# A nanobody against a cytochrome b5 heme-binding domain

A surface that mixes aromatic rings, lysines and exposed backbone poses a chemical problem. A binder must cover the nonpolar parts while finding partners for the polar groups it takes away from water. The target here, a cytochrome b5 heme-binding domain-containing protein from flowering plants (Mesangiospermae), presents such a surface. All structures and binding outcomes below are computed rather than measured.

Target sequence: MCDRSSPLRNTMELTAQQLSQYNGTDPSKPIYVAVKGRVYDVTSGKSFYGPGGPYAMFAGKDASRALAKMSKNDEDISPSLDGLSDKEIGVLNDWENKFQAKYPVVARLLN

Starting nanobody: QVQLQESGGGLVQPGGSLRLSCAASGFSIDLAAMSWVRQAPGEGREWVSGIYPLGDFTDYADSVKGRFTIARDNVKNTLYLLMDSLKSDDTAVYYCAKASPLLDEFDISDFDSWGQGTQVTVSS

Structure prediction before any mutation:
């Protein structure tokens, strides 16, 4: 019996290893950053996320924890939201809103 | 609570130099986008310079490039503006301002905290 659900959305999915190849070091590839499980194409923001930019450490990575904590430490460049305060989650949501407004979502991150 | 306190303004002759300071409290200055913004008499606010969080990346308005330097001291939690080769057009109240978060270009509408300002007057 056919269910009543909508047709499945055709959504690209990436592993963390696949995501890492979109880090701006290959000029023939776009630059991707993952935030809260969504992968954003930030190529139009290359001055910020590309090599030499202020946010280049996030290119090809899940930046969720680092954005919440406003951290540059490698240990915080991860998808984990464990132990974050309500204020840190609020900071992350503000970043997510700005990403959503400016950059297209192109994939979902598989963990 | 967030507080920003500017100092170092004053009267200077054209070609002179000044260093402005902005002591910050209630947050870590290296974790925010910080800027200097100025307002000349009878004018709107003009963004002058900014420094991005998470590093030492800086940007400048074209009118001050090569003459002004923004810097921060994370130990003292203090933002600086080093102003060289001052001109009469630089006469203004200079404000320290904080924004967080910031994705790209500095925009005055993104600043959520402001200091009281320090007067810089450049006159012959």
């Amino acid at each position: 019996m056919c269910d009543r659900s909508s047709p499945l959305r055709n959504t690209m999915e990436l592993t963390a290893q696949q995501l890492s190849q979109y880090n701006g070091t290959d000029p023939s590839k776009p630059i991707y950053v993952a935030v809260k499980g969504r992968v954003y194409d930030v190529t139009s923001g290359k001055s910020f996320y590309g090599p030499g930019g202020p946010y280049a450490m996030f290119a090809g990575k899940d930046a969720s924890r680092a954005l919440a904590k406003m951290s540059k430490n490698d240990e915080d460049i991860s998808p984990s939201l464990d132990g974050l305060s309500d204020k840190e989650i609020g900071v992350l949501n503000d970043w997510e809103n700005k990403f959503q407004a400016k950059y297209p979502v192109v994939a979902r991150l598989l963990n | 609570q967030v507080q920003l306190q500017e100092s170092g303004g004053g009267l200077v002759q054209p070609g002179g130099s000044l260093r402005l300071s902005c002591a910050a409290s209630g947050f870590s200055i290296d974790l925010a986008a910080m800027s200097w913004v100025r307002q000349a008499p009878g004018e709107g606010r003009e963004w002058v310079s900014g420094i991005y969080p998470l590093g030492d990346f800086t940007d400048y308005a074209d009118s001050v490039k090569g003459r002004f330097t923004i810097a921060r001291d994370n130990v003292k939690n203090t933002l600086y503006l080093l102003m060289d080769s001052l001109k009469s057009d630089d006469t203004a109240v200079y404000y320290c301002a904080k924004a967080s978060p910031l994705l790209d270009e500095f925009d005055i509408s993104d600043f959520d905290s402001w200091g009281q300002g320090t007067q810089v007057t450049v006159s012959s």

Numbering runs sequentially along each chain, not by an antibody scheme. Each candidate carries replacements in the binder and is compared with the working design, the best so far.

## CDR2 and CDR3 along the target's helices

At the start, the binder's CDR2 lies against target F48, the G52–P54 loop and M70–K72. CDR3 meets target W95 and forms salt bridges with target K98 and K102.

Relative to the starting design, Y52W/L103F makes the nanobody a poorer predicted binder. Binder Y52 originally rests on target F48 and P54, and binder L103 on target W95, K98 and F99. Both replacements add bulk and may crowd these surfaces, but the candidate cannot be placed reliably enough to tell. Neither is kept.

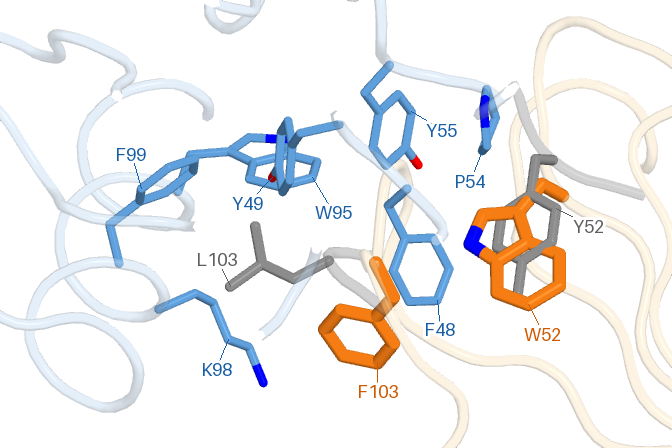
Y52W/L103F, with old side chains in gray and new ones in orange, beside target residues including F48, P54, W95 and K98 in blue. Throughout, dashed lines are the polar contacts of just the one model drawn; the text goes by what most predictions agree on, which may be fewer bonds.

For Y52R/P101W, predicted affinity is sharply down. Arginine brings charge to an aromatic contact, while tryptophan needs much more room than binder P101 occupies against target D94, W95 and K98. Either could be responsible, since the new binding geometry is uncertain. The starting design stays.

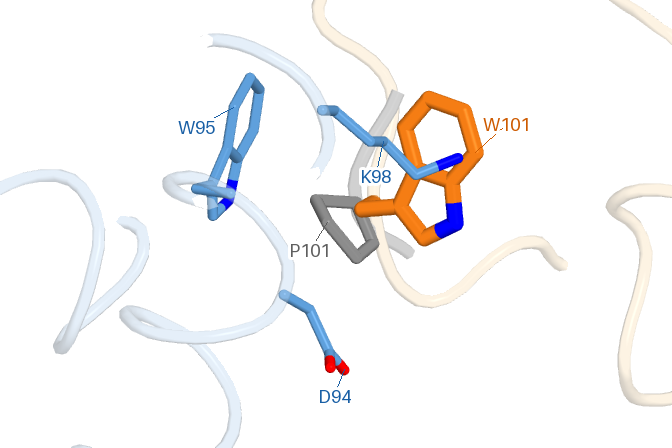
P101W, laid onto the earlier design's pose, with target D94, W95 and K98.

With the working design as the baseline, D104L/D110Y greatly lowers predicted affinity and is discarded. Binder D104 touches target F48 and pairs with target K102, while binder D110 pairs with target K98. No dependable complex emerges, but neutral side chains cannot preserve these salt bridges, a plausible cause of the decline.

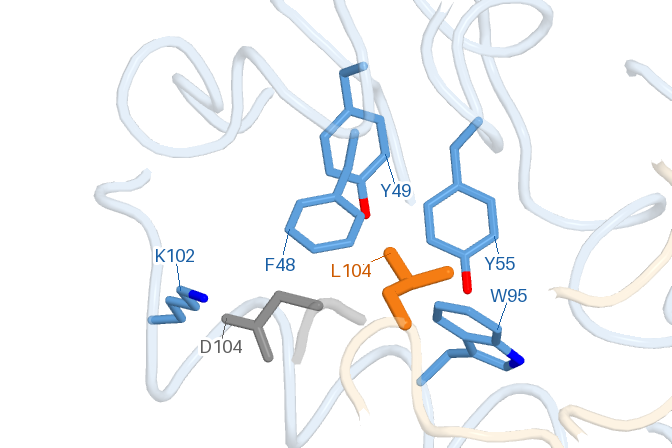
D104L, laid onto the earlier design's pose, with target F48, Y49, W95 and K102.

The L102F/D104E candidate, set against the working design, is a stronger predicted binder. Glutamate reaches one methylene farther than aspartate. It retains the contacts with target F48 and K102 and adds hydrogen bonds to target Y49 and Y103, whose hydroxyls suit a carboxylate. The binder also shifts: F102 settles against target W95 and K98, binder P101 leaves that helix, and the backbone hydrogen bond to target Y55 passes from binder residue 102 to L103. Both replacements are carried forward, although their contributions cannot be separated.

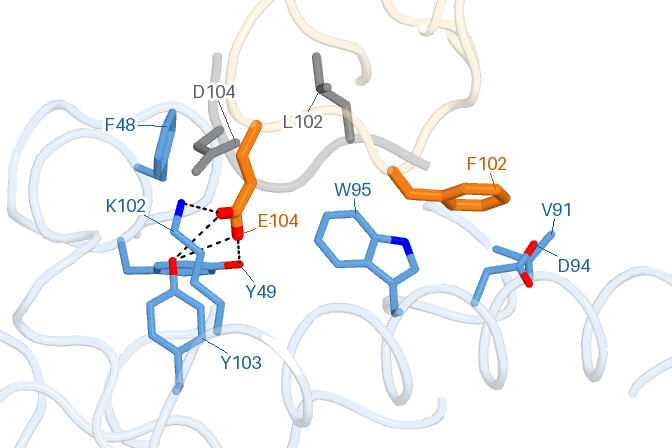
L102F/D104E with target F48, Y49, W95, K102 and Y103.

## Around the target's G52–Y55 loop

Relative to this new working design, Y52I/P53A is expected to make a poorer binder. Isoleucine meets the same target residues as tyrosine, now F48, P54 and Y55, but alanine only grazes target M70, which proline covers. Elsewhere, gains such as a salt bridge from binder D56 to target K72 accompany losses such as binder L54's backbone hydrogen bond to that lysine. This mixed exchange identifies no single cause, and the pair is dropped.

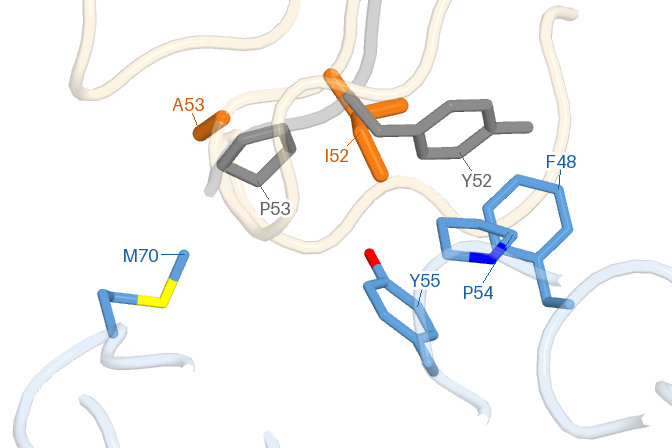
Y52I/P53A with target F48, P54, Y55 and M70.

Computed affinity goes down with P101G/L103P, so the working design stands. Glycine gives up most of binder P101's contact with target M70, although binder F102 now reaches that methionine. The backbone hydrogen bond from binder position 103 to target Y55 survives. Moving a proline may alter the loop's preferred shape, but the contacts alone explain little.

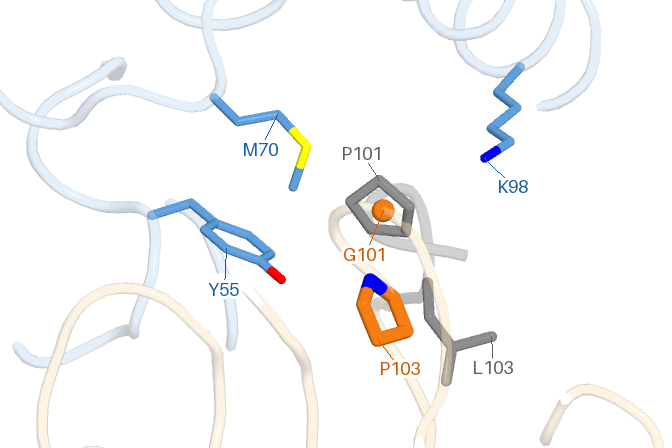
P101G/L103P with target Y55, M70 and K98.

Taking the working design as the baseline, Y52R/F57Y lowers modelled affinity. Arginine keeps contact with target P54 and hydrogen-bonds to target Y55, but loses target F48. Binder Y57 also stays on P54 while losing target G53, and binder L54 separates from target S71. The new hydrogen bond apparently fails to repay the reduced packing, and neither replacement is retained.

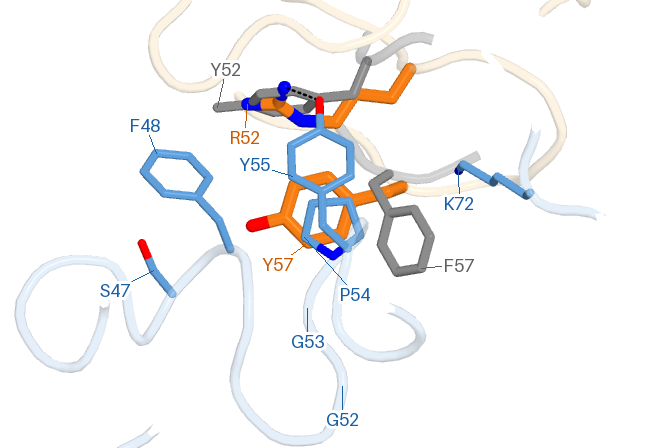
Y52R/F57Y with target F48, G53, P54 and Y55.

Set against the working design, the L31I/E104M candidate is a much weaker predicted binder and is set aside. Binder L31 only brushes target M70, whereas binder E104 bonds to target Y49, K102 and Y103. Methionine offers similar length without the carboxylate, making it the likelier culprit, though the candidate's placement is uncertain and the two effects are not isolated.

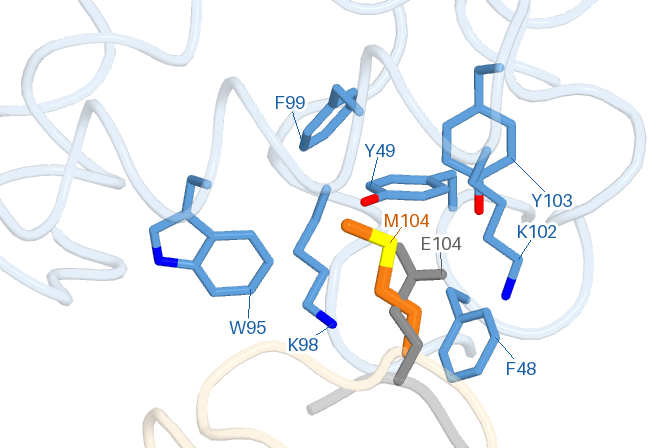
E104M with target F48, Y49, K102 and Y103.

Relative to the working design, F57N/P101G makes the nanobody a better predicted binder. Phenylalanine lies over target G53 and P54; asparagine keeps the P54 contact and hydrogen-bonds to the backbone of target G52. A small amide plausibly suits a loop whose glycines leave the main chain accessible. Binder G101 scarcely reaches target M70, and binder P53 and L54 withdraw from it, while binder F102 gains contact with both M70 and target Y55. Binder P53 also adds a backbone hydrogen bond to target K72.

Both replacements join the working design. P101G has now appeared in pairs with opposite outcomes, which shows why a pair's result cannot simply be assigned to one member.

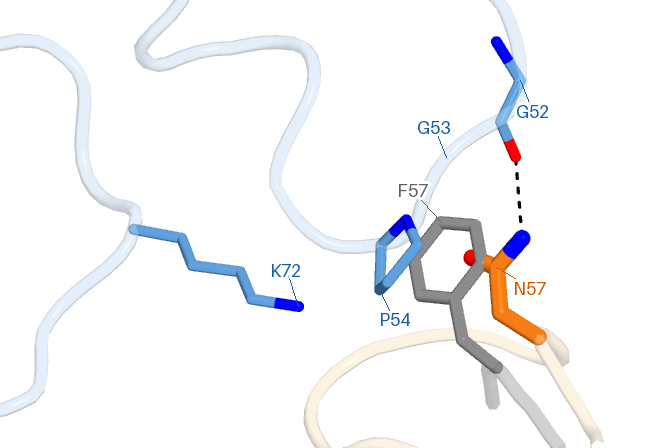
F57N with target G52, G53, P54 and K72.

## The aromatic cluster and the rim near target M70

With L103F/E104F, predicted affinity falls steeply, and the working design is unchanged. Binder L103 engages target Y55 through its backbone, so a ring offers no obvious advantage there. At binder position 104, phenylalanine can neither hydrogen-bond to the target tyrosines nor balance target K102. No trustworthy geometry is available, but aromatic surroundings need not call for another aromatic ring.

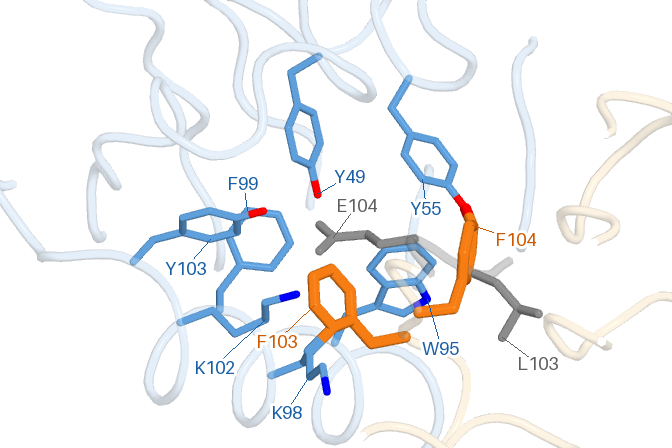
L103F/E104F with target Y49, Y55, W95, K102 and Y103.

Against the baseline of the working design, L31K/A33G raises computed affinity, and both replacements are adopted. Neither original CDR1 residue has a steady target contact at this stage. Afterward, lysine merely skims target M70, glycine remains out of contact, and binder P53 loses its hydrogen bond to target K72. The contacts do not explain the gain.

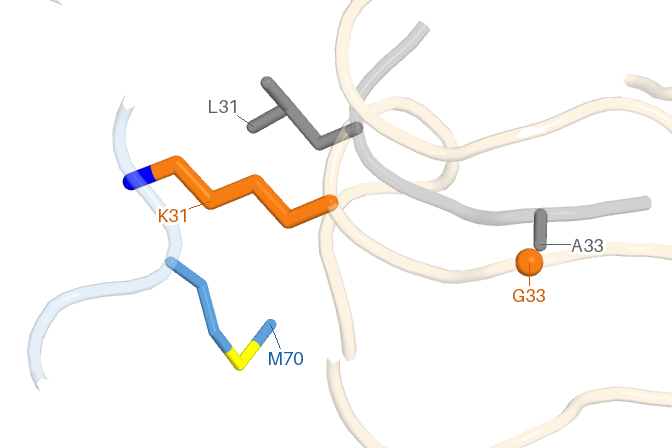
L31K/A33G with target M70.

The Y52E/G55V candidate, set against the updated working design, is predicted to bind much more weakly. Glutamate removes the ring resting on target F48, P54 and Y55. Valine adds a branched side chain near target K72, where binder G55 may be needed for the CDR2 turn. Without a reliable bound model, both explanations remain tentative. The pair is rejected.

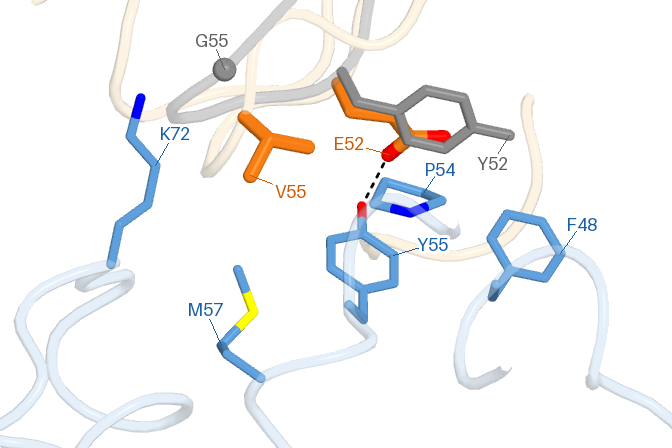
Y52E/G55V with target F48, P54, Y55 and K72.

Relative to the working design, K31A/E104L makes a far poorer predicted binder and is not kept. Alanine replaces a residue in marginal contact with target M70, while leucine removes the carboxylate serving target Y49, K102 and Y103. The new arrangement is unresolved, but every candidate with a nonpolar residue at binder position 104 has fared similarly, suggesting that the acid matters.

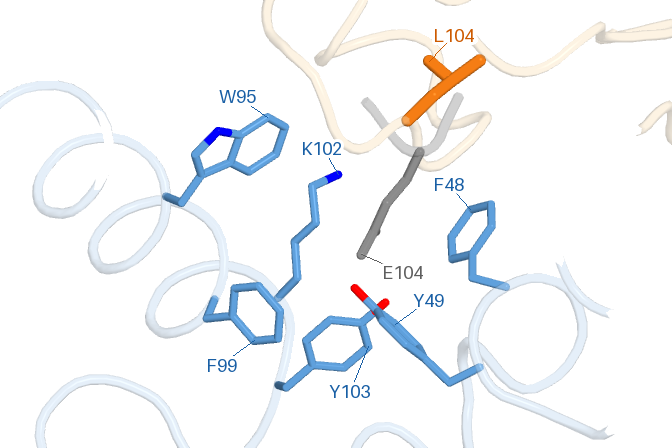
E104L with target F48, Y49, W95, K102 and Y103.

## The loops bearing target G52 and K72

For N57Y/L103W, expected affinity is far down, so the working design stays. Tyrosine regains contact with target G53 but forfeits asparagine's hydrogen bond to target G52. Tryptophan preserves the backbone bond to target Y55 and adds contact with target K98. The lost hydrogen bond and added bulk may both contribute, though these modest contact changes hardly account for so large a drop.

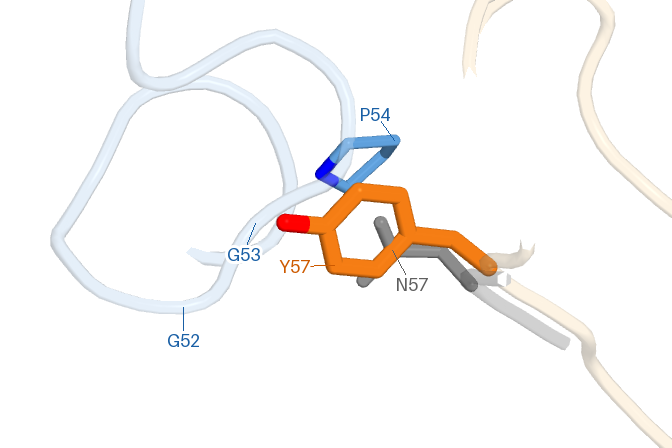
N57Y with target G52, G53 and P54.

With the working design as the baseline, L54S/E105T greatly lowers predicted affinity. Binder L54 lies against target S71 and K72 and makes a backbone hydrogen bond to the latter; serine retains only glancing contacts. Binder E105 rests on target F48 and pairs with target K102, whereas threonine loses the salt bridge and hardly reaches the ring. Shorter side chains appear to loosen both regions, and neither is adopted.

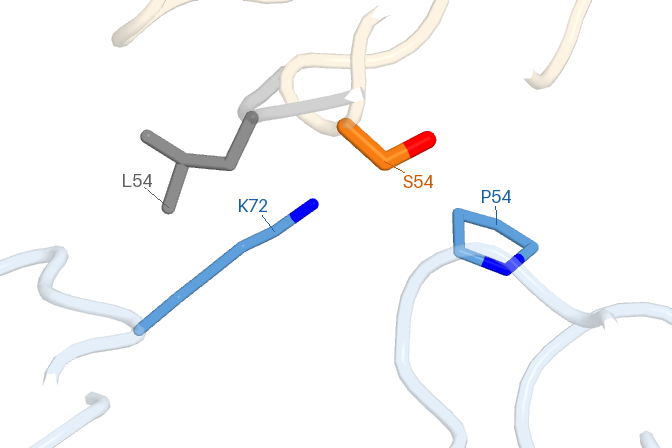
L54S, with the old binder laid onto the new pose, beside target P54 and K72.

The L54D/G55W candidate, set against the working design, is a much weaker predicted binder. Aspartate nearly loses contact with target K72, and the binder shifts, placing tryptophan on target S47, F48 and P54. Binder Y52 and N57 both leave target P54, and the hydrogen bond to target G52 disappears. Binder F102 gains target S71 and K72, and binder D110 pairs with target K98, but these gains seem insufficient to offset the displacement of CDR2. The pair is discarded.

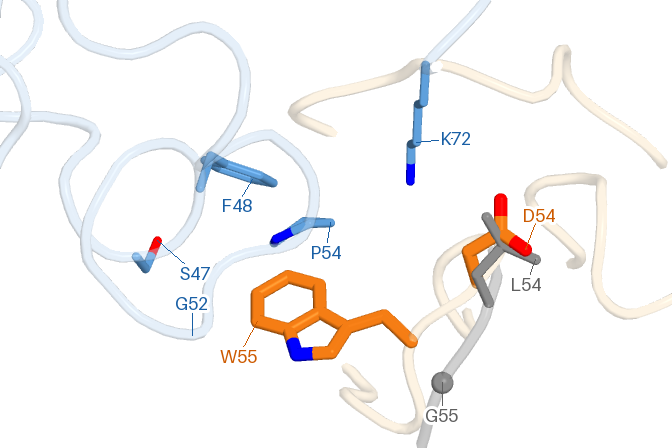
L54D/G55W, with the old binder laid onto the new pose, beside target S47, F48, P54 and K72.

## The whole interface

The best design overall carries L31K/A33G/F57N/P101G/L102F/D104E. It is predicted to bind far better than the starting nanobody, with moderate confidence in the modelled interface.

Final sequence: QVQLQESGGGLVQPGGSLRLSCAASGFSIDKAGMSWVRQAPGEGREWVSGIYPLGDNTDYADSVKGRFTIARDNVKNTLYLLMDSLKSDDTAVYYCAKASGFLEEFDISDFDSWGQGTQVTVSS

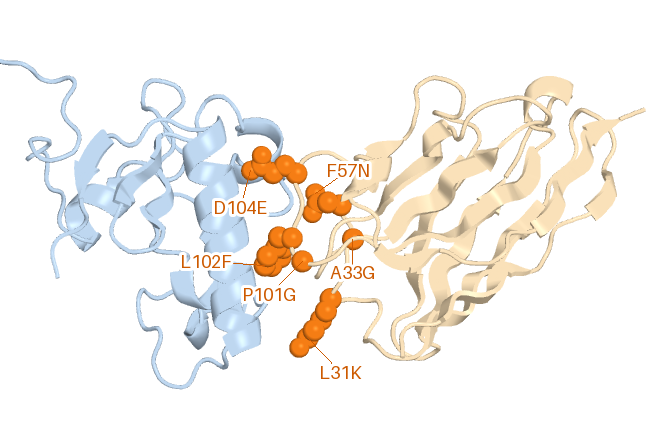
The final complex, with the target in pale blue, the binder in pale orange and side chains that differ from the start as orange spheres.

In CDR3, the predictions favor glutamate at binder position 104, long enough to reach target Y49 and Y103 while pairing with target K102. Binder E105 shares that lysine. Binder F102 supplies a ring for the nonpolar surface of target Y55, L67, M70 and W95, and binder L103 holds target Y55 through its backbone.

In CDR2, they favor tyrosine at position 52 against target F48, P54 and Y55, leucine at 54 along target S71 and K72, and a small amide at 57 for the backbone of target G52. Binder K31, G33 and G101 accompany predicted gains but have no clear contact role.

Because all replacements come in pairs, these preferences remain inferences. With that caution, the predictions favor avoiding nonpolar residues at binder position 104, substitutes for Y52, small polar residues at 54, and added bulk at 55, 101 or 103.